Antibody Fv variants against Enterococcus PrgN

The site on PrgN, a replication control protein from Enterococcus, posed a mixed chemical problem. Its helices and loops placed arginines and acidic residues among leucines, valines and alanines, so a binder had to cover nonpolar surface while offering partners to the polar groups it shielded from water. All structures and outcomes here were computed, with effects on binding judged by scoring modelled interfaces rather than by experiment.

Target sequence: MTINTYVYPHPINVFVIRDLGVSLDRLCELYGFKQSTVASWIHRDRRIESLPVSFIHSLSLASSRSMNTVYSRLLALQDEYDKQLEKNKKKEKERLEDVAEAIPLKETLD

Starting Fv: VH: QVQLQESGPGLVKPSETLSLTCTVSGFSIIFFAWHWVRQAPGKGLEWLGVIYFFGFTNYNTPFTSRLTISVDTSKNQFSLKLSSVTAADTAVYYCARHFDDIMDHWGQGTLVTVSS VL: EIVLTQSPDFQSVTPKEKVTITCRASQSVGNYLHWYQQKPDQSPKLLIKHASTLLSGIPSRFSGSGSGTDFTLTINSLEAEDAATYYCQQVFYTPLTFGQGTKLEIK

Predicted structure:
């Protein structure tokens, strides 16, 4: 399995850590969010469409971008994240099928 | 009309710090993000880094230990400092405005030569 | 780091002909790819944003296409003033990166 250069590719992490160059803790402190709440959104793969508008507004202020530009970028990052997940699932399925073909069925019958 | 103008010494000695200023006119610097990009003679464009409104910076990987980008809001300027320069840092240096997700305005560029 | 590879590096073209320049990204950048024109001793000029959106004031002979990893800049009827170096740029992931450039000369 070839691992992408992203260790944790959730759109929030890409935007905050990679684009802005700031830790999630520091961003949350500046804009009055609980880091544990935002981390939960990331861990549970919360959809960008369900994020609080106030969080989108905070990213807009931090990045010097309009709200629409921030939301559109997060959606584009989400689309890429979804595609990477689909690609990884296909590679794992193909690996499992290769292992299954390597085990003769008659030898496994009892 | 937004206008950007790079200024600073055109000649810098090896091992010293390259220091440039971008003066912004026609708009307040505090509402946008600001980039530095350079171009070695006869070569392509290389992104150096960006500074965002609240002072967050993001630097291209080879420059993280040597590069500082900063803002002076009272003068409507932002600046670049690149320490420990070598001949490889000889280039035209451009400043550019970040408008949403494009670099919509560029300065004219200033050549900095690193030579004894 | 996302590497952008342009093709060709150099092309000499007769006026009025169609020119195609390609840019390939080492990984997907969605449509977050821009095209610039740079004439000698000038700063880069943005022509096309987001793969295909032509900026105001840019002649309609310029167009862009593609998404993901494969992108194309097209000049449908080349004019003498189009002699320049053209760069693609991705802005999807930091560090922001440019292609190596494609120099166009007019015969």
């Amino acid at each position: 399995m070839t691992i992408n250069t992203y260790v944790y590719p959730h759109p929030i992490n890409v935007f905050v850590i990679r684009d802005l160059g700031v830790s999630l803790d520091r961003l949350c402190e500046l804009y009055g969010f609980k880091q544990s709440t935002v981390a939960s959104w990331i861990h549970r793969d919360r959809r960008i469409e369900s994020l609080p508008v106030s969080f989108i507004h905070s990213l807009s202020l931090a990045s010097s971008r309009s709200m629409n530009t921030v939301y559109s970028r997060l959606l584009a990052l989400q689309d890429e994240y979804d595609k990477q997940l689909e690609k990884n699932k296909k590679k794992e399925k193909e690996r499992l099928e290769d292992v299954a073909e390597a085990i003769p069925l008659k030898e496994t019958l009892d | 009309q937004v206008q950007l103008q790079e200024s600073g010494p055109g000649l810098v000695k090896p091992s010293e710090t390259l220091s440039l200023t971008c003066t912004v006119s026609g708009f307040s610097i505090i509402f946008f993000a600001w980039h530095w990009v350079r171009q070695a003679p006869g070569k392509g464009l290389e992104w150096l880094g960006v500074i965002y409104f609240f002072g967050f910076t993001n630097y291209n990987t080879p420059f993280t230990s040597r590069l500082t980008i900063s803002v002076d809001t009272s003068k409507n300027q932002f600046s670049l400092k690149l320490s420990s320069v070598t001949a490889a840092d000889t280039a035209v240096y451009y400043c550019a405005r970040h408008f949403d997700d494009i670099m919509d305005h560029w300065g004219q560029g200033t050549l900095v030569t690193v030579s004894s | 780091e996302i590497v952008l590879t342009q093709s060709p590096d150099f092309q000499s073209v007769t006026p009025k002909e169609k020119v195609t320049i390609t840019c390939r990204a080492s990984q997907s950048v969605g449509n977050y790819l821009h095209w610039y024109q740079q004439k000698p001793d000038q700063s880069p000029k943005l022509l096309i944003k987001h793969a295909s959106t032509l900026l105001s004031g840019i002649p309609s002979r310029f167009s862009g296409s593609g998404s993901g990893t494969d992108f194309t800049l097209t000049i449908n009827s080349l004019e003498a003033e189009d002699a320049a170096t053209y760069y693609c740029q991705q802005v999807f992931y930091t560090p922001l990166t440019f292609g190596q450039g494609t120099k166009l000369e007019i015969k």

Binder residues are marked HC (heavy chain) or LC (light chain), and unmarked residues belong to PrgN. Numbering is sequential along each chain and follows no antibody scheme. In the starting model, the first running best, CDR-H2 lay against Asp19, Leu20 and nearby nonpolar residues. CDR-H3 met Ser66 and Thr69, and the light chain reached Arg18 and the helix from Arg73 to Glu80.

The first variant, HC Tyr52His, scored far below the starting design. The CDR-H2 tyrosine had hydrogen-bonded to the backbone of Asp19 and rested against Asp19, Leu20 and Ser63. The variant could not be placed reliably on the target, so its contacts were unknown. The smaller, more polar imidazole may have been unable to fill the tyrosine's space.

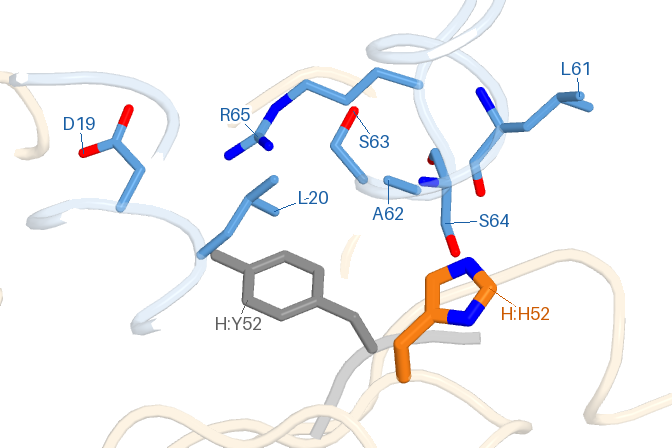
HC Tyr52His laid onto the earlier design's pose, with the old side chain gray, the new one orange and target residues, including Asp19, Leu20 and Ser63, blue. Dashes in these pictures mark polar contacts in a single prediction; the text follows the consensus of the predictions, so the two can differ.

HC Phe31Tyr, in CDR-H1, scored level with the running best and was not kept. Both rings only grazed Ser64, and the added hydroxyl found no partner on the target.

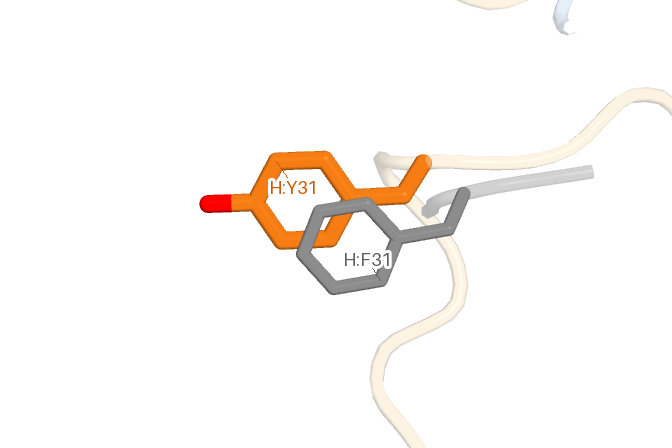
HC Phe31Tyr, with no target residue near enough to be drawn.

HC Tyr52Ile was predicted to destabilize the complex severely. Again the model gave no dependable pose to compare with the tyrosine's. Isoleucine is hydrophobic but has neither a flat ring nor a hydroxyl, which suggested that nonpolar character alone was insufficient beside Asp19 and Leu20.

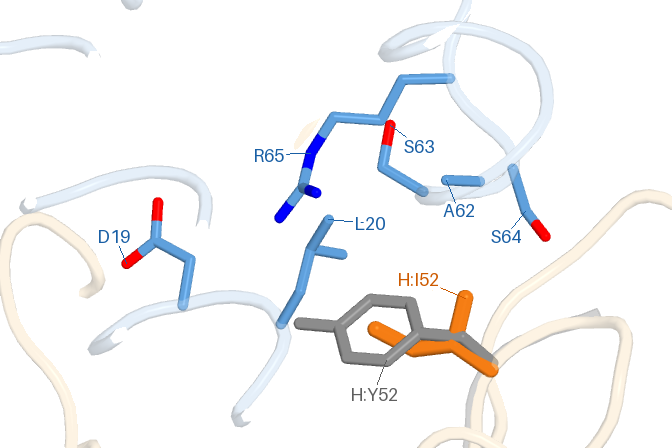
HC Tyr52Ile laid onto the earlier design's pose, near target Asp19, Leu20 and Ser63.

LC Leu96Tyr scored above the starting design and became the running best. The CDR-L3 leucine had made no consistent contact with PrgN, whereas the tyrosine hydrogen-bonded to Arg65. Its longer side chain probably helped by carrying a polar tip within reach of the arginine. Elsewhere, HC Phe54 settled against Leu30 and HC Phe56 lost its contact with Arg26.

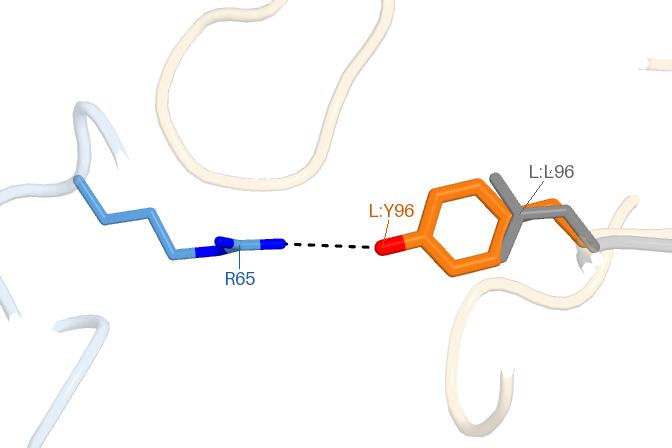
LC Leu96Tyr beside target Arg65.

Added to that design, LC Gly30Ser was predicted to stabilize the complex greatly, and it too was carried forward. The CDR-L1 glycine had no lasting contact, and the serine merely brushed Ala76 and Glu80, too little to explain the gain. Farther away, HC Asp101 formed a salt bridge with Arg73 and LC Tyr96 added a hydrogen bond to Asp19. Serine allows a backbone less freedom than glycine, so it may have acted indirectly by steadying the loop.

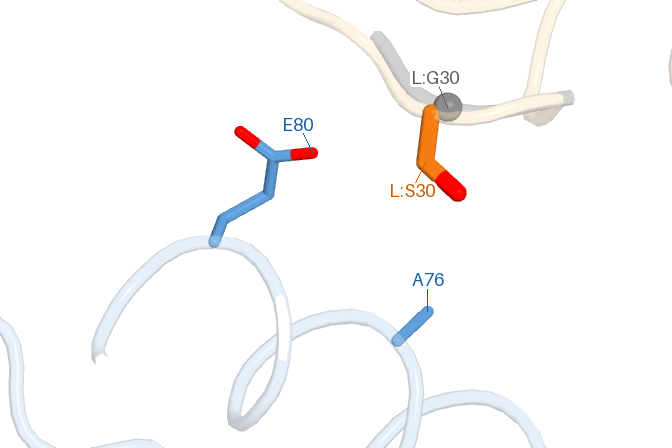
LC Gly30Ser with target Ala76 and Glu80.

HC Asp100Glu, in CDR-H3, left the score essentially unchanged, and the aspartate stayed. The longer acid preserved the hydrogen bonds to Ser66 and Thr69 and added one from its own backbone to Arg65, which HC His98 also engaged. However, HC Asp101 lost its Arg73 salt bridge and Thr69 contact, and HC Phe56 came away from Leu30. These gains and losses plausibly cancelled.

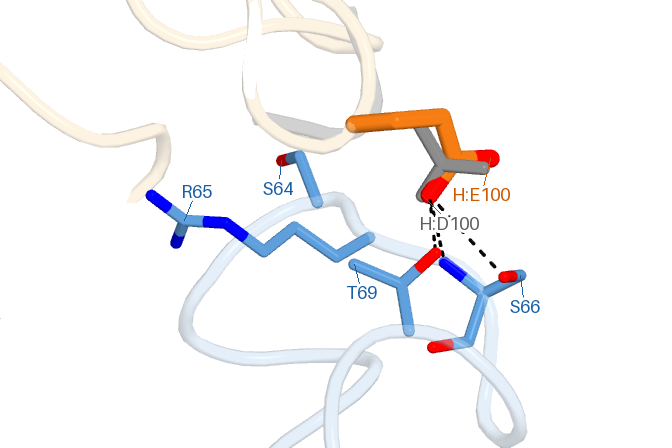
HC Asp100Glu among target Ser64, Arg65, Ser66 and Thr69.

At the neighbouring position, HC Asp101Tyr scored far below the running best. The aspartate had formed salt bridges with both Arg65 and Arg73. Tyrosine lay against those arginines and Thr69 and hydrogen-bonded to Asp19 and Arg73, but it carried no charge. Hydrogen bonds from HC Asp100 to Ser66, LC Val91 to Arg73 and LC Tyr96 to Asp19 were also lost. Extra packing, here and in CDR-H2, apparently could not replace a compact carboxylate between two positive side chains.

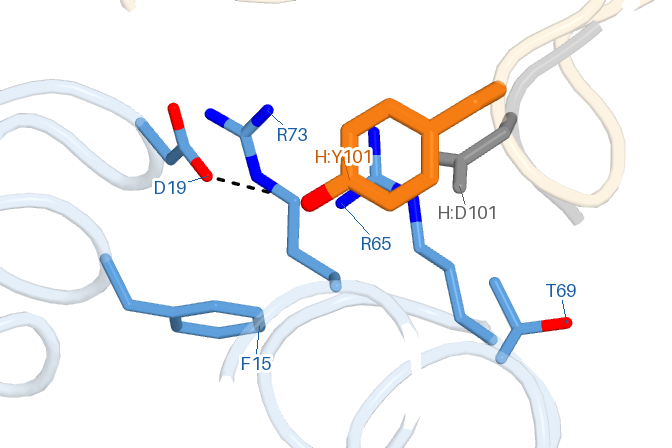
HC Asp101Tyr with target Phe15, Asp19, Arg65, Thr69 and Arg73.

LC Thr94Ile, in CDR-L3, was predicted to destabilize the complex. The residue's backbone still bonded to Arg18, but the bond from the threonine hydroxyl to the Arg18 backbone disappeared, and isoleucine leaned on Asp19 instead. LC Tyr96 lost its bond to Asp19, and HC Asp101 its contact with Thr69. The likely cost was trading a hydrogen bond for a hydrocarbon group beside an acid.

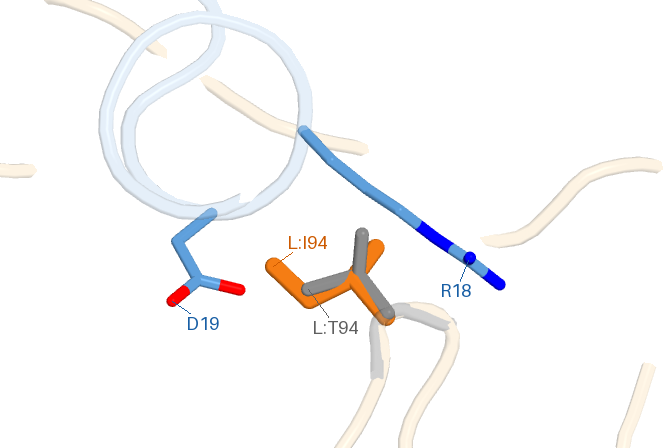
LC Thr94Ile next to target Arg18 and Asp19.

With HC Phe31Trp, the design scored about the same as the running best, and phenylalanine was retained. Even the larger indole only skimmed Ser64, consistent with a side chain at the margin of the interface.

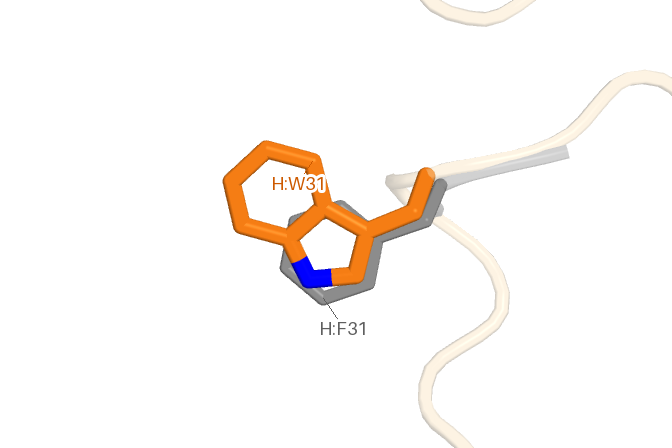
HC Phe31Trp, with no target residue within drawing distance.

HC Phe53Pro scored above the running best and joined the two retained mutations. The CDR-H2 phenylalanine had made only glancing contact with Leu61, Ala62 and Ser64. Proline sat against Ser64, although HC Phe54 gave up its contact with Ala62. The compact ring may have fitted this target loop more closely, or its restricted backbone may have helped shape CDR-H2.

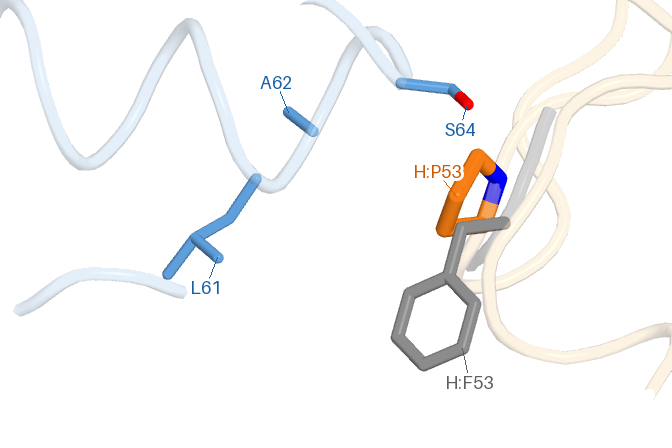
HC Phe53Pro with target Leu61, Ala62 and Ser64.

On this new background, HC Tyr52Asn was predicted to destabilize the complex strongly. Asparagine hydrogen-bonded to the backbones of Asp19 and Leu20, but lost the tyrosine's bond to the Asp19 side chain and all its packing. HC Asn58 and HC Asp100 also lost bonds to the target backbone, while HC Pro53 and HC His98 gained contacts. Taken with histidine and isoleucine, this suggested that the position needed a large ring and a polar tip together.

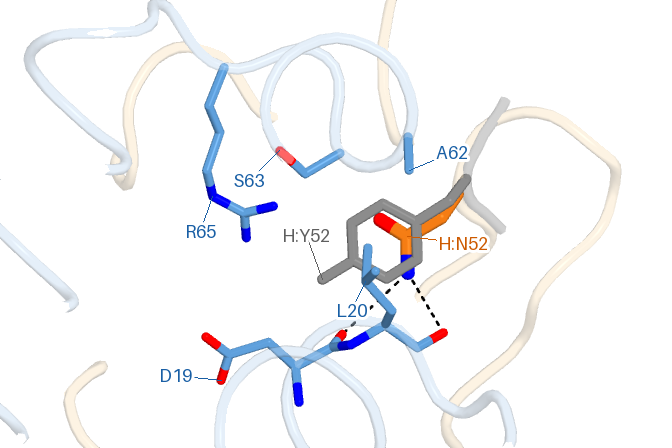
HC Tyr52Asn among target Asp19, Leu20, Ala62, Ser63 and Arg65.

HC Phe32Tyr made no appreciable difference to the score and was set aside. Like its CDR-H1 neighbour, this side chain scarcely reached Ser64, with or without a hydroxyl.

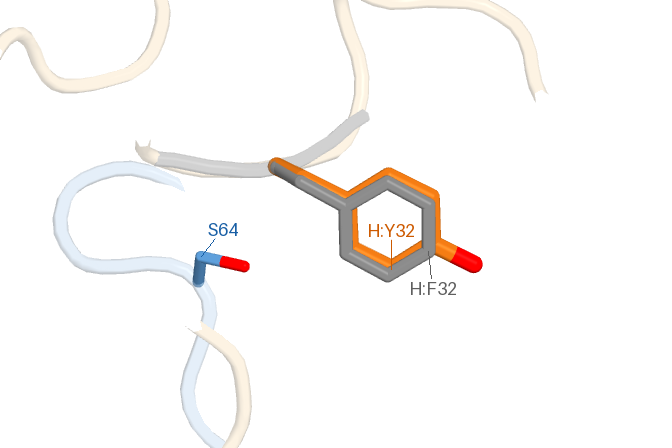
HC Phe32Tyr near target Ser64.

The CDR-L3 mutation LC Phe92Val scored far below the running best. Its backbone hydrogen bond to Arg73 survived, but valine lost the ring's contacts with Ala76, Leu77 and Glu80, probably because it was too short to span that helix face. The heavy chain was affected too. HC Tyr52 lost a bond to Asp19, and Ser64 exchanged its contacts with HC Phe31 and HC Pro53 for a bond to the HC Ala33 backbone.

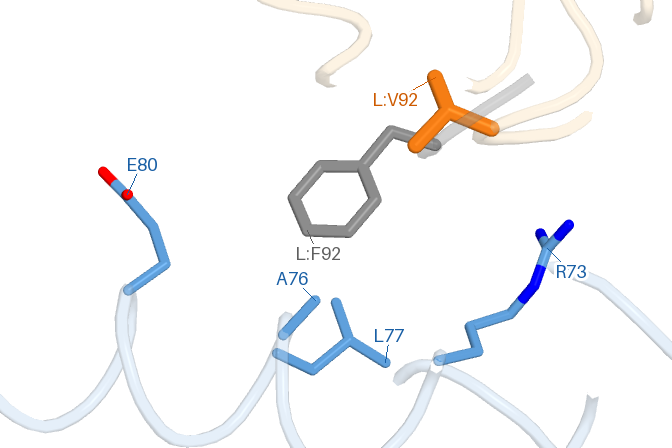
LC Phe92Val with target Arg73, Ala76, Leu77 and Glu80.

LC Tyr32Trp, in CDR-L1, scored on a par with the running best and was not adopted. Both rings lay against Arg73 and Ala76. Tryptophan extended to Ser72 but gave up the tyrosine's hydrogen bond to the Arg73 backbone, seemingly an even trade.

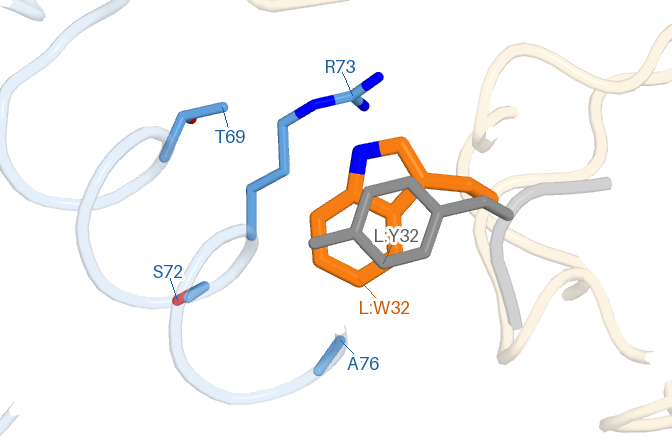
LC Tyr32Trp beside target Thr69, Ser72, Arg73 and Ala76.

LC Tyr96Pro was predicted to destabilize the complex, so the tyrosine remained. It had hydrogen-bonded to both Asp19 and Arg65, whereas proline made no persistent contact. The salt bridge from HC Asp101 to Arg73 and a bond from HC Tyr52 to Asp19 also went, despite new contacts at LC Thr94 and HC Asn58. Like the original leucine, proline presumably lacked the reach and polarity to engage these charged residues.

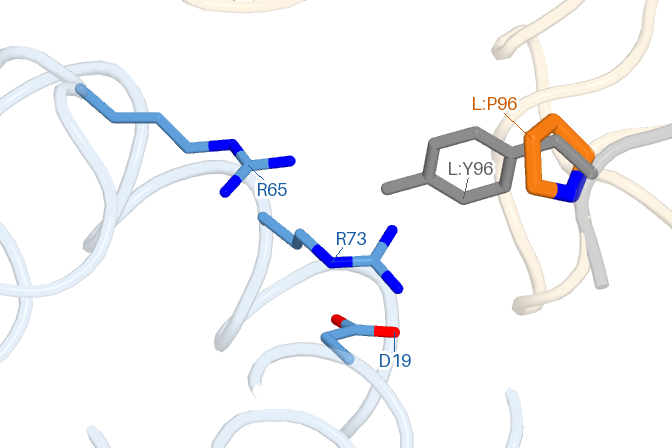
LC Tyr96Pro with target Asp19, Arg65 and Arg73.

The best design overall combined HC Phe53Pro with LC Gly30Ser/Leu96Tyr. It scored far above the start, and its interface was predicted with confidence.

Final Fv: VH: QVQLQESGPGLVKPSETLSLTCTVSGFSIIFFAWHWVRQAPGKGLEWLGVIYPFGFTNYNTPFTSRLTISVDTSKNQFSLKLSSVTAADTAVYYCARHFDDIMDHWGQGTLVTVSS VL: EIVLTQSPDFQSVTPKEKVTITCRASQSVSNYLHWYQQKPDQSPKLLIKHASTLLSGIPSRFSGSGSGTDFTLTINSLEAEDAATYYCQQVFYTPYTFGQGTKLEIK

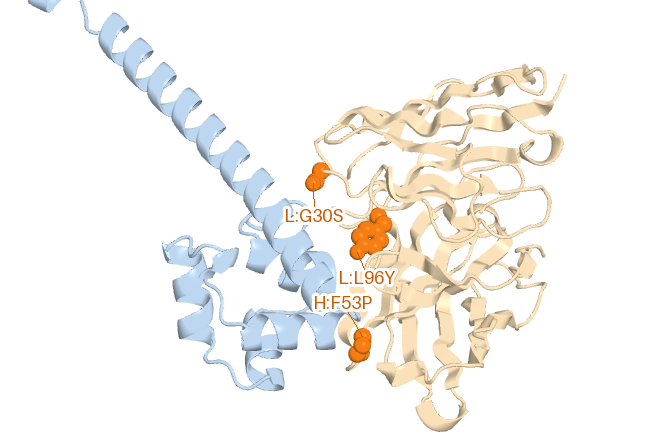
The whole final complex, with the target pale blue, the binder pale orange and the side chains of HC Phe53Pro and LC Gly30Ser/Leu96Tyr as orange spheres.

The predictions favored a binder that met the charged cluster of Asp19, Arg65 and Arg73 with an acid at HC Asp101 and long, hydroxyl-tipped rings at HC Tyr52 and LC Tyr96. They also favored a broad nonpolar ring at LC Phe92 against the helix and a small hydroxyl at LC Thr94 for the Arg18 backbone. LC Ser30 and HC Pro53 were preferred as well, possibly for their effects on loop shape. HC Phe54 and HC Phe56 covered the patch around Leu30, although neither was varied.

Aromatic swaps at HC Phe31, HC Phe32 and LC Tyr32, and a longer acid at HC Asp100, were tolerated without predicted benefit. The changes to avoid, according to the models, were shrinking HC Tyr52, LC Phe92 or LC Tyr96, replacing HC Asp101 with a bulky neutral ring, and making LC Thr94 nonpolar.